A nanobody against a thioredoxin domain-containing protein from Thermodesulfobacteriota

The starting design is a nanobody (VHH) that sits with all three binding loops, CDR1 to CDR3, against a helix and nearby loops of its target, a thioredoxin domain-containing protein from Thermodesulfobacteriota. Every structure and every change in binding here comes from computation, not measurement.

Starting design: QVQLQESGGGLVQAGGSLRLSCAASGTTSSIIISGWYRQAPGKEREFVAAIILGGVTDYADSVKGRFTISRDNAKNTVYLQMNSLKPEDTAVYYCAVILADSEDLSEFYYWGQGTQVTVSS

Target, possibly one domain of the protein: MITEITDREFEASIKGGLVIALFYKDKCPYCNAMKKILTKFAGMPAAQGKQIKYFQLNRESCPETVKELGVSRIPSLFIFRDNEKIAEKTGDVTYRQLEKMVS

Here is the predicted structure of the unmutated complex.
Amino acid sequence: MITEITDREFEASIKGGLVIALFYKDKCPYCNAMKKILTKFAGMPAAQGKQIKYFQLNRESCPETVKELGVSRIPSLFIFRDNEKIAEKTGDVTYRQLEKMVS
Amino acid sequence: QVQLQESGGGLVQAGGSLRLSCAASGTTSSIIISGWYRQAPGKEREFVAAIILGGVTDYADSVKGRFTISRDNAKNTVYLQMNSLKPEDTAVYYCAVILADSEDLSEFYYWGQGTQVTVSS
């Protein structure tokens, strides 16, 4: 399950552990494909041993976070470990790349 | 400069099948996502299906289980296999693409001229 959050929840949401945050917008087929990729990834062995939290942020509802992180392309993934950004990815995302980014 | 050529439309009886093709030319940039939209008379254009470069697909609820999107990267061509067609599938079908060098991957910019699909009862 990917949890919707906004600017108000963002700082607390990335505070501990391993987090994947998807930046998206409505009426975006590529964004929908990325949500499906994350949902399937969350059920894979590489992800299940990591206790990953999955969030999604609508670009139109999260102007402060978008500006702070420099989110320029939609969809984008940002990955945090204990409040620190450790990866970001736009465009084509594979399960192998996801496994590597959370390893 | 990108040109999209749809084909495969036509008249078919309810329960029948059609296969649409969309060939892309005029670009050296990779196509990151291809999609199909349709527009019936008097209605707004609606999403049908999309496929990204990595092979993940998305479908409108109204076509899930009946339509299948696929692509042939060597031919720069995307297909829409339409099975179990219904009169409500009658529309002009448009293909669309987003190139990998786009500033924003969330919106289609390049569109074909459309191909008519008519499903008789």

Numbering is sequential along each chain, not by an antibody scheme. In CDR1, Ile32 rests against target Tyr30 and Asp92, and Ile33 against target Pro29 and Tyr30. Framework Phe47 and CDR3 Phe108 also meet that proline. CDR2 follows the helix, where its Asp58 forms a salt bridge with target Lys36. CDR3 reaches the target's loops at Lys25, Cys28, Arg73 and Ile74. Substitutions are all in the nanobody, and each mutant is compared with the working design, the best so far.

The first mutant, p.Ile33Met with p.Glu103Ala, ranks higher and becomes the working design. Methionine covers target Pro29 and Tyr30 as isoleucine does, while CDR3 position 103 only grazes target Arg73 either way. Elsewhere, Phe47 leaves target Pro29, Val56 leaves target Ala33, and Asp58 loses its hydrogen bond to target Asn32. Flexible methionine may fit the rings better, but the contacts do not explain the gain.

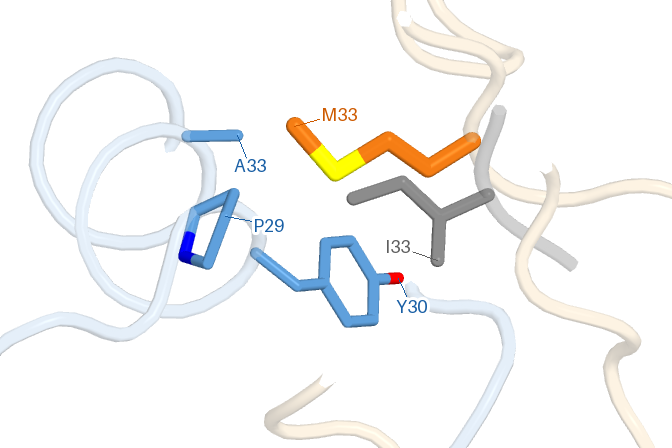
Close-up of p.Ile33Met, with the old side chain gray, the new one orange, and target Pro29, Tyr30 and Ala33 blue. The close-ups each come from a single predicted structure, whose polar contacts are dashed; a bond that most other predictions lack is treated as absent in the text.

Pairing p.Ala100Ser with p.Leu105Asn in CDR3 is expected to hurt. Position 100 keeps its backbone hydrogen bond to target Arg73. Leu105 lies against target Tyr30 and Arg73, whereas asparagine stays on Tyr30 and hydrogen-bonds to Arg73 and, backbone to backbone, to target Ile74. Nanobody Lys64 also comes near target Lys36, and repulsion between them may offset the new bonds.

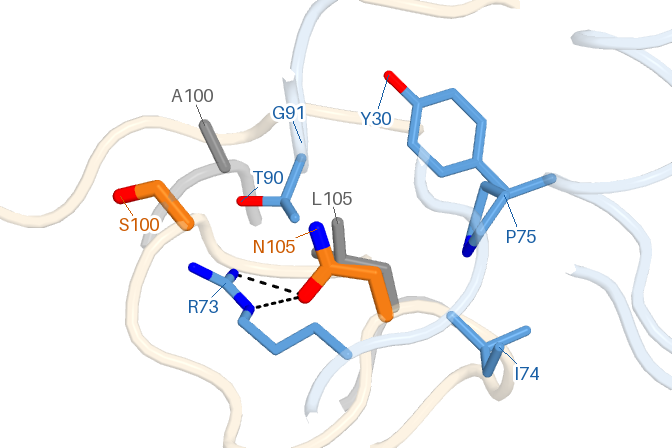
The substitutions p.Leu105Asn and p.Ala100Ser, with target Tyr30, Arg73 and Ile74.

With p.Asp101Gln, p.Ala103Val and p.Leu105Gly, the mutant ranks far lower. Beforehand, Asp101 and Ala103 just brush target Arg73, against which Leu105 rests. Glycine removes that side chain and could loosen CDR3, but the mutant cannot be placed reliably, so its contacts are unknown.

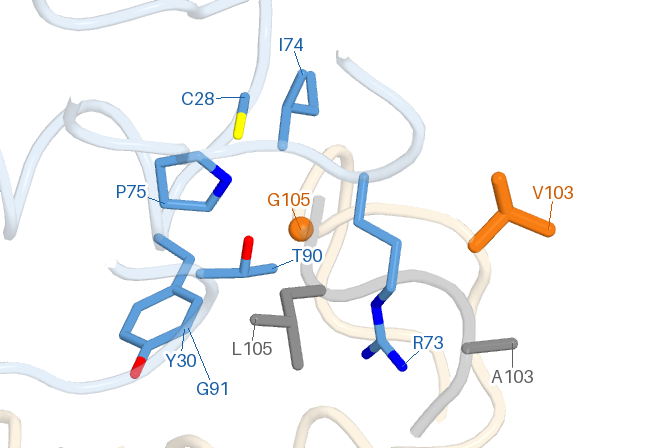
A view of p.Leu105Gly and p.Ala103Val with target Tyr30, Arg73 and Ile74.

The combination of p.Ile32Val and p.Leu105Asn is much less likely to bind, by the model. Both original residues lean on target Tyr30, and no dependable arrangement emerges for their replacements. Reducing hydrophobic surface at both places together may be the problem.

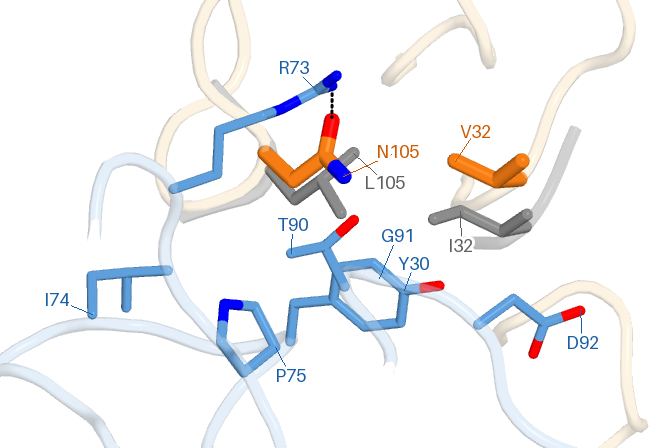
Target Tyr30, Arg73 and Asp92 are drawn with p.Leu105Asn and p.Ile32Val.

When p.Val56Pro accompanies p.Asp101Tyr, the modelled interface deteriorates sharply. Val56 in CDR2 touches Ile37 on the target helix, and Asp101 is at the edge of target Arg73. Proline restricts the backbone and tyrosine adds bulk, but the new complex is too uncertain to implicate either.

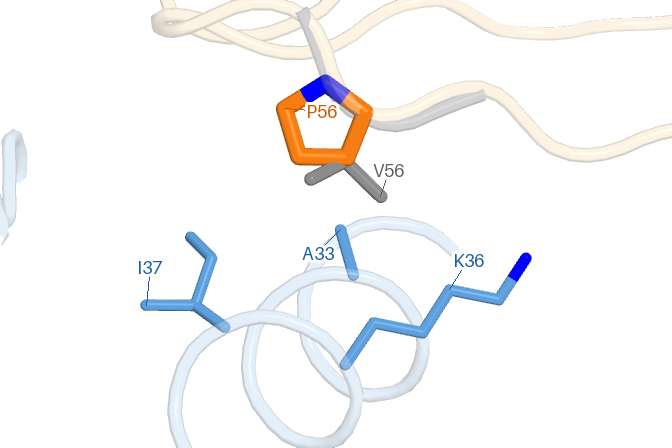
The p.Val56Pro substitution laid onto the earlier design's pose, with target Ala33, Lys36 and Ile37.

Together, p.Thr57Asp and p.Ala100Val are expected to hurt greatly. The original residues hydrogen-bond through their backbones, Thr57 to target Lys36 and Ala100 to target Arg73. Such bonds depend on loop shape, which a new side chain might disturb, although there is no trustworthy model of the mutant to show it.

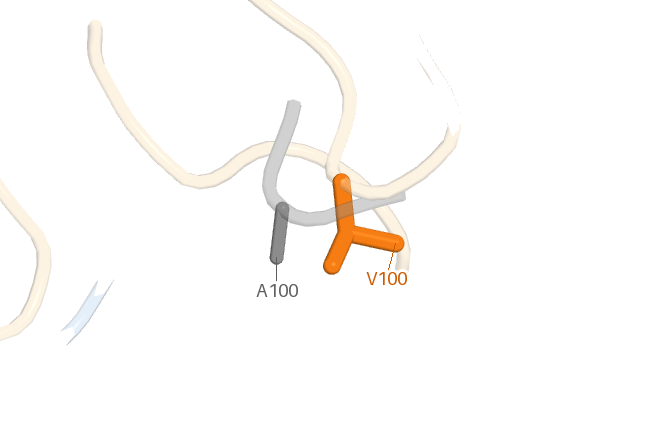
Close-up of p.Ala100Val, with no target residue near enough to draw.

A mutant carrying p.Met33Phe, p.Ile98Phe and p.Phe108Tyr ranks much lower. In the working design, Met33 and Phe108 share target Pro29, and Ile98 in CDR3 skims target Tyr30. All three replacements are larger, so crowding is plausible, but their placement is unresolved.

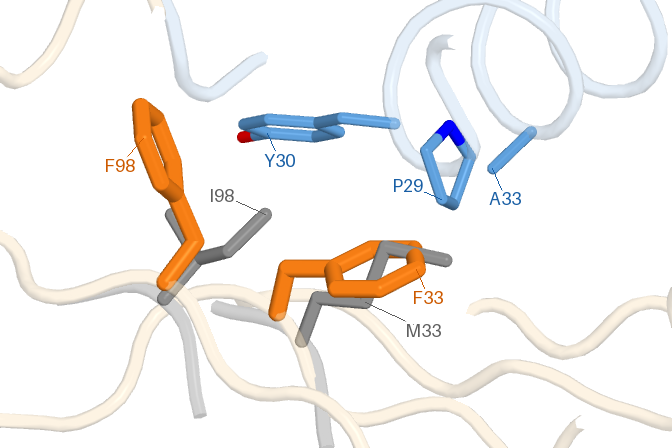
The substitutions p.Met33Phe and p.Ile98Phe, with target Pro29, Tyr30 and Ala33.

Introducing p.Ile52Tyr, p.Leu105Phe and p.Phe108Ser makes binding far less likely, by the model. Ile52 in CDR2 contacts target Tyr30 and Ile37, and Leu105 meets the same tyrosine. The mutant enlarges both and removes the Phe108 ring from target Pro29. It has no convincing bound arrangement, and the effects cannot be separated.

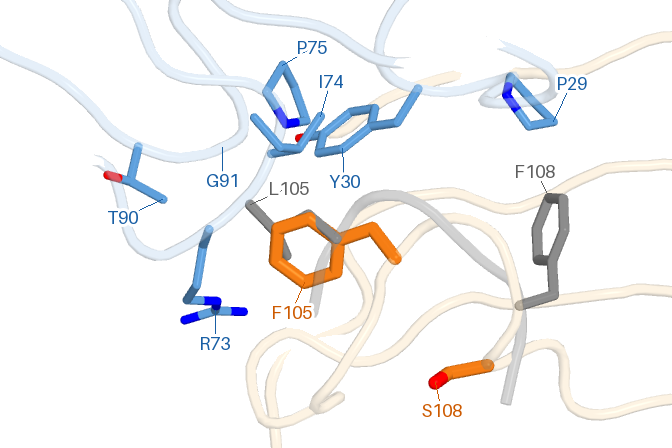
A view of p.Leu105Phe and p.Phe108Ser with target Pro29, Tyr30 and Arg73.

With p.Ile32Val and p.Gly54Ser, the modelled interface improves, and both are carried forward. The shorter valine only grazes target Tyr30. Gly54 in CDR2 has no lasting contact, whereas serine hydrogen-bonds to target Asp92 through both backbone and side chain, a natural match for a carboxylate. Phe47, Val56 and Asp58 recover their contacts with target Pro29, Ala33 and Asn32, while Ile52 leaves target Ile37. Serine is the likelier contributor, though it is not tested alone.

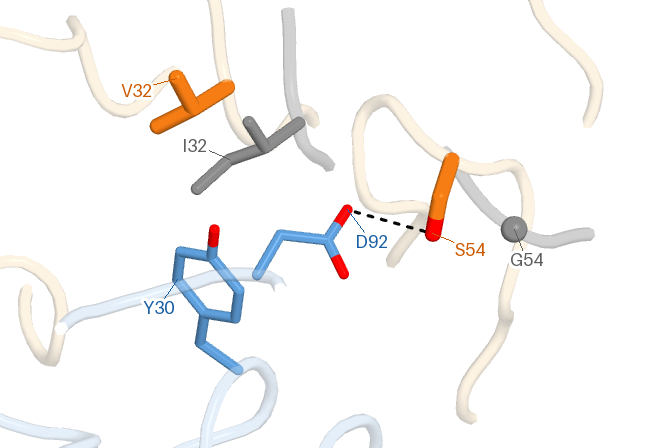
Target Tyr30 and Asp92 are drawn with p.Ile32Val and p.Gly54Ser.

On its own, p.Ile98Ala ranks higher and joins the working design. Neither residue holds a steady contact with the target, but nanobody Ala50 now settles against target Pro29. The benefit is presumably indirect, perhaps because a smaller side chain at the base of CDR3 lets its neighbours adjust.

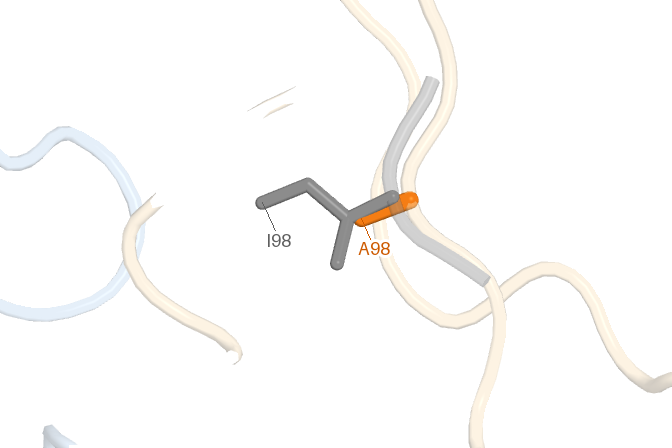
Close-up of p.Ile98Ala, with no target residue within drawing range.

The single substitution p.Ser54Phe ranks far lower. The ring lies against target Asp92, Val93 and Thr94, but the hydrogen bonds to Asp92 disappear. This suggests that covering a carboxylate with a nonpolar group is a poor exchange for giving it donors, even when more of the target is touched.

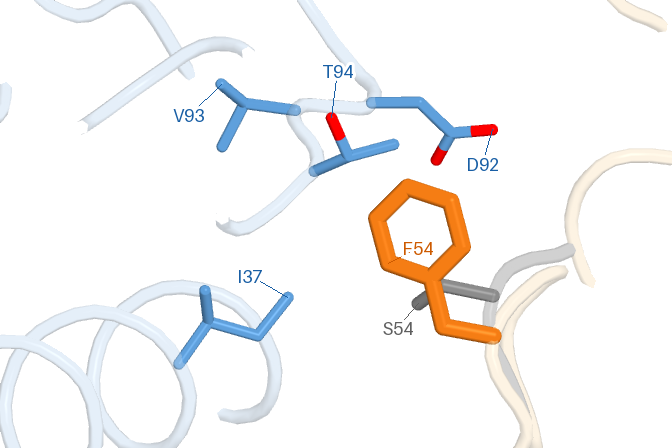
The p.Ser54Phe substitution, with target Ile37, Asp92, Val93 and Thr94.

Combining p.Ile52Arg with p.Ser106Ala is expected to hurt severely. Ile52 now rests on target Tyr30 and Ala33. Ser106 in CDR3 nestles against target Lys25, Cys28 and Ile74, with a backbone hydrogen bond to the last. A long, charged arginine may suit the largely nonpolar helix patch poorly, but the serine hydroxyl goes too, and the new contacts cannot be assigned.

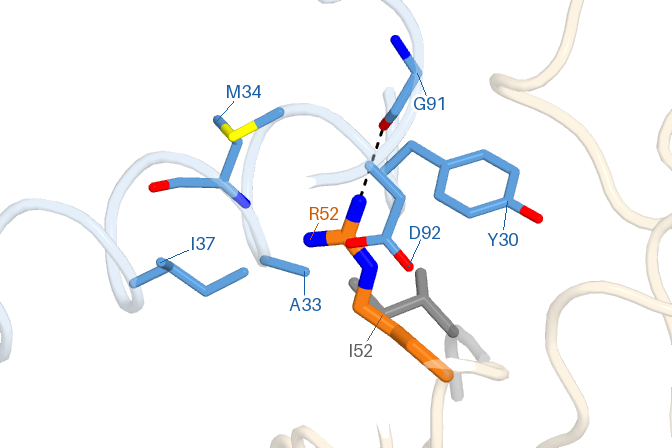
A view of p.Ile52Arg with target Tyr30, Ala33, Met34, Ile37 and Asp92.

The mutant with p.Val56Ser and p.Leu99Val is more likely to bind, by the model, and becomes the working design. Val56 touches target Ala33, Lys36 and Ile37. Serine gives up Lys36, keeps the others and hydrogen-bonds to the backbone of Ala33. Position 99 in CDR3 has no stable contact before or after. Elsewhere, Leu53 gains a backbone hydrogen bond to target Asp92 and Asp104 a salt bridge to target Lys25, while Ala50 and Ser106 lose their packing against target Pro29 and Lys25, respectively. The added polar pairings may account for the gain.

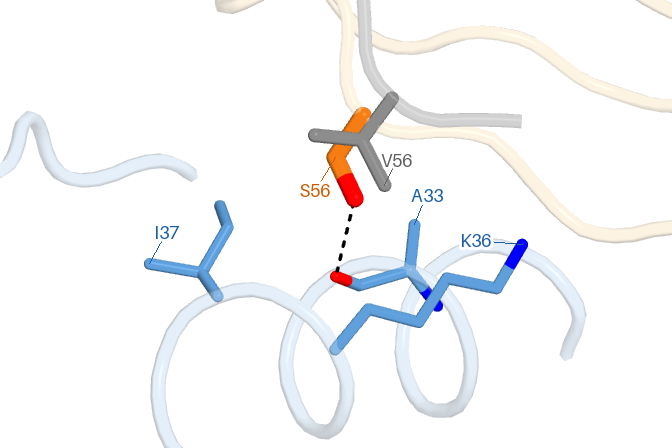
Target Ala33, Lys36 and Ile37 are drawn with p.Val56Ser.

Taken together, p.Val32Ile and p.Ala100Leu rank much lower. Position 32 lies against target Tyr30 in both designs, and position 100 retains its backbone bond to target Arg73, so the contacts leave the drop unexplained. Every mutant that enlarges Ala100 has fared worse, which hints at a need for a small residue, though each carries another substitution.

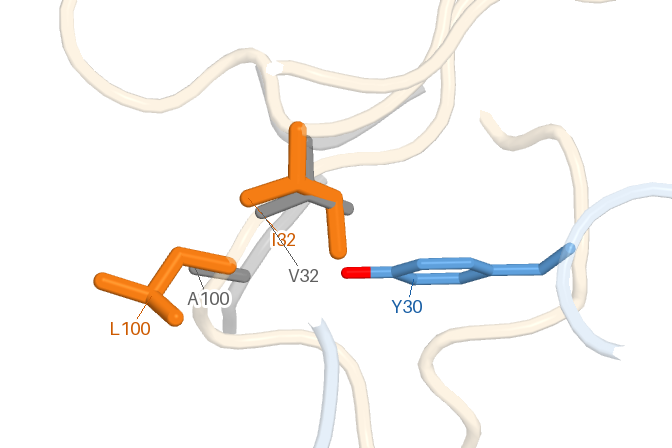
The substitutions p.Val32Ile and p.Ala100Leu, with target Tyr30.

The set of p.Val32Ile, p.Leu105Asp and p.Tyr109Lys is expected to help, and all three are kept. The restored Ile32 only skims target Tyr30, where valine sits closer. Leu105 rests against target Tyr30, Arg73 and Thr90, while aspartate merely brushes the first two. Position 109 in CDR3 has no steady target contact either way, and Asp104 loses a salt bridge with target Arg59. A negative charge near Arg73 could be favorable, but no salt bridge appears there, and the contacts offer no clear reason for the gain.

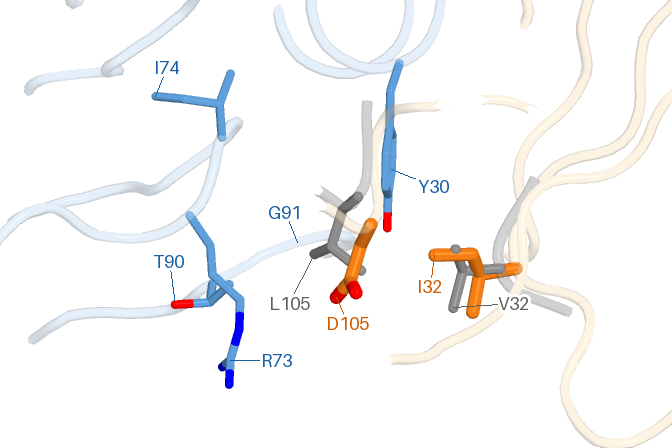
A view of p.Leu105Asp and p.Val32Ile with target Tyr30, Arg73 and Thr90.

With p.Met33Trp and p.Thr57Trp, the modelled interface deteriorates greatly. Met33 covers target Pro29 and Tyr30, and Thr57 now hydrogen-bonds to target Lys36 through both backbone and side chain. Tryptophan may be too bulky at either site, though the mutant finds no reliable position on the target.

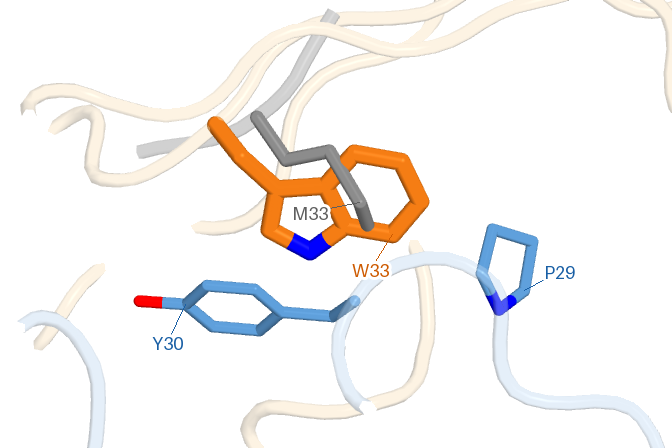
Close-up of p.Met33Trp with target Pro29 and Tyr30.

The best design overall carries p.Ile33Met, p.Gly54Ser, p.Val56Ser, p.Ile98Ala, p.Leu99Val, p.Glu103Ala, p.Leu105Asp and p.Tyr109Lys. It ranks far higher than the starting design, and its interface is predicted with confidence.

Final design: QVQLQESGGGLVQAGGSLRLSCAASGTTSSIIMSGWYRQAPGKEREFVAAIILSGSTDYADSVKGRFTISRDNAKNTVYLQMNSLKPEDTAVYYCAVAVADSADDSEFKYWGQGTQVTVSS

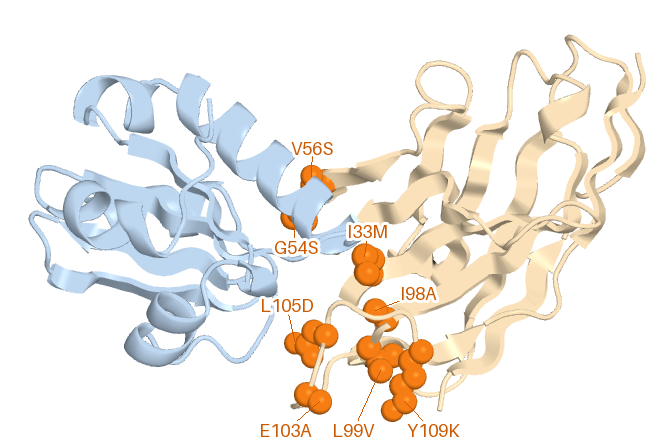
The whole final complex, with the target pale blue, the nanobody pale orange and side chains that differ from the start as orange spheres.

Against this target, the predictions favor a hydrophobic centre bordered by polar contacts. Nanobody Met33, Phe47 and Ile52 cover target Pro29, Tyr30 and Ala33. CDR2 does well with small hydrogen-bonding side chains: Ser54, supported by the Leu53 backbone, engages target Asp92, while Ser56, Thr57 and Asp58 bond to target Ala33, Lys36 and Asn32. In CDR3, acidic Asp104 and Glu107 join Ser106 around target Lys25, and the Ser102 backbone holds target Arg73. Alanine is preferred to isoleucine at nanobody position 98, and position 105 need not be hydrophobic.

The clearest thing to avoid is trading the hydrogen bonds at nanobody position 54 for a nonpolar ring. On the weaker evidence of combined substitutions, the predictions also disfavor aromatic residues at 33, tyrosine or arginine at 52, proline at 56, enlarging Ala100, and replacing Thr57 or Phe108.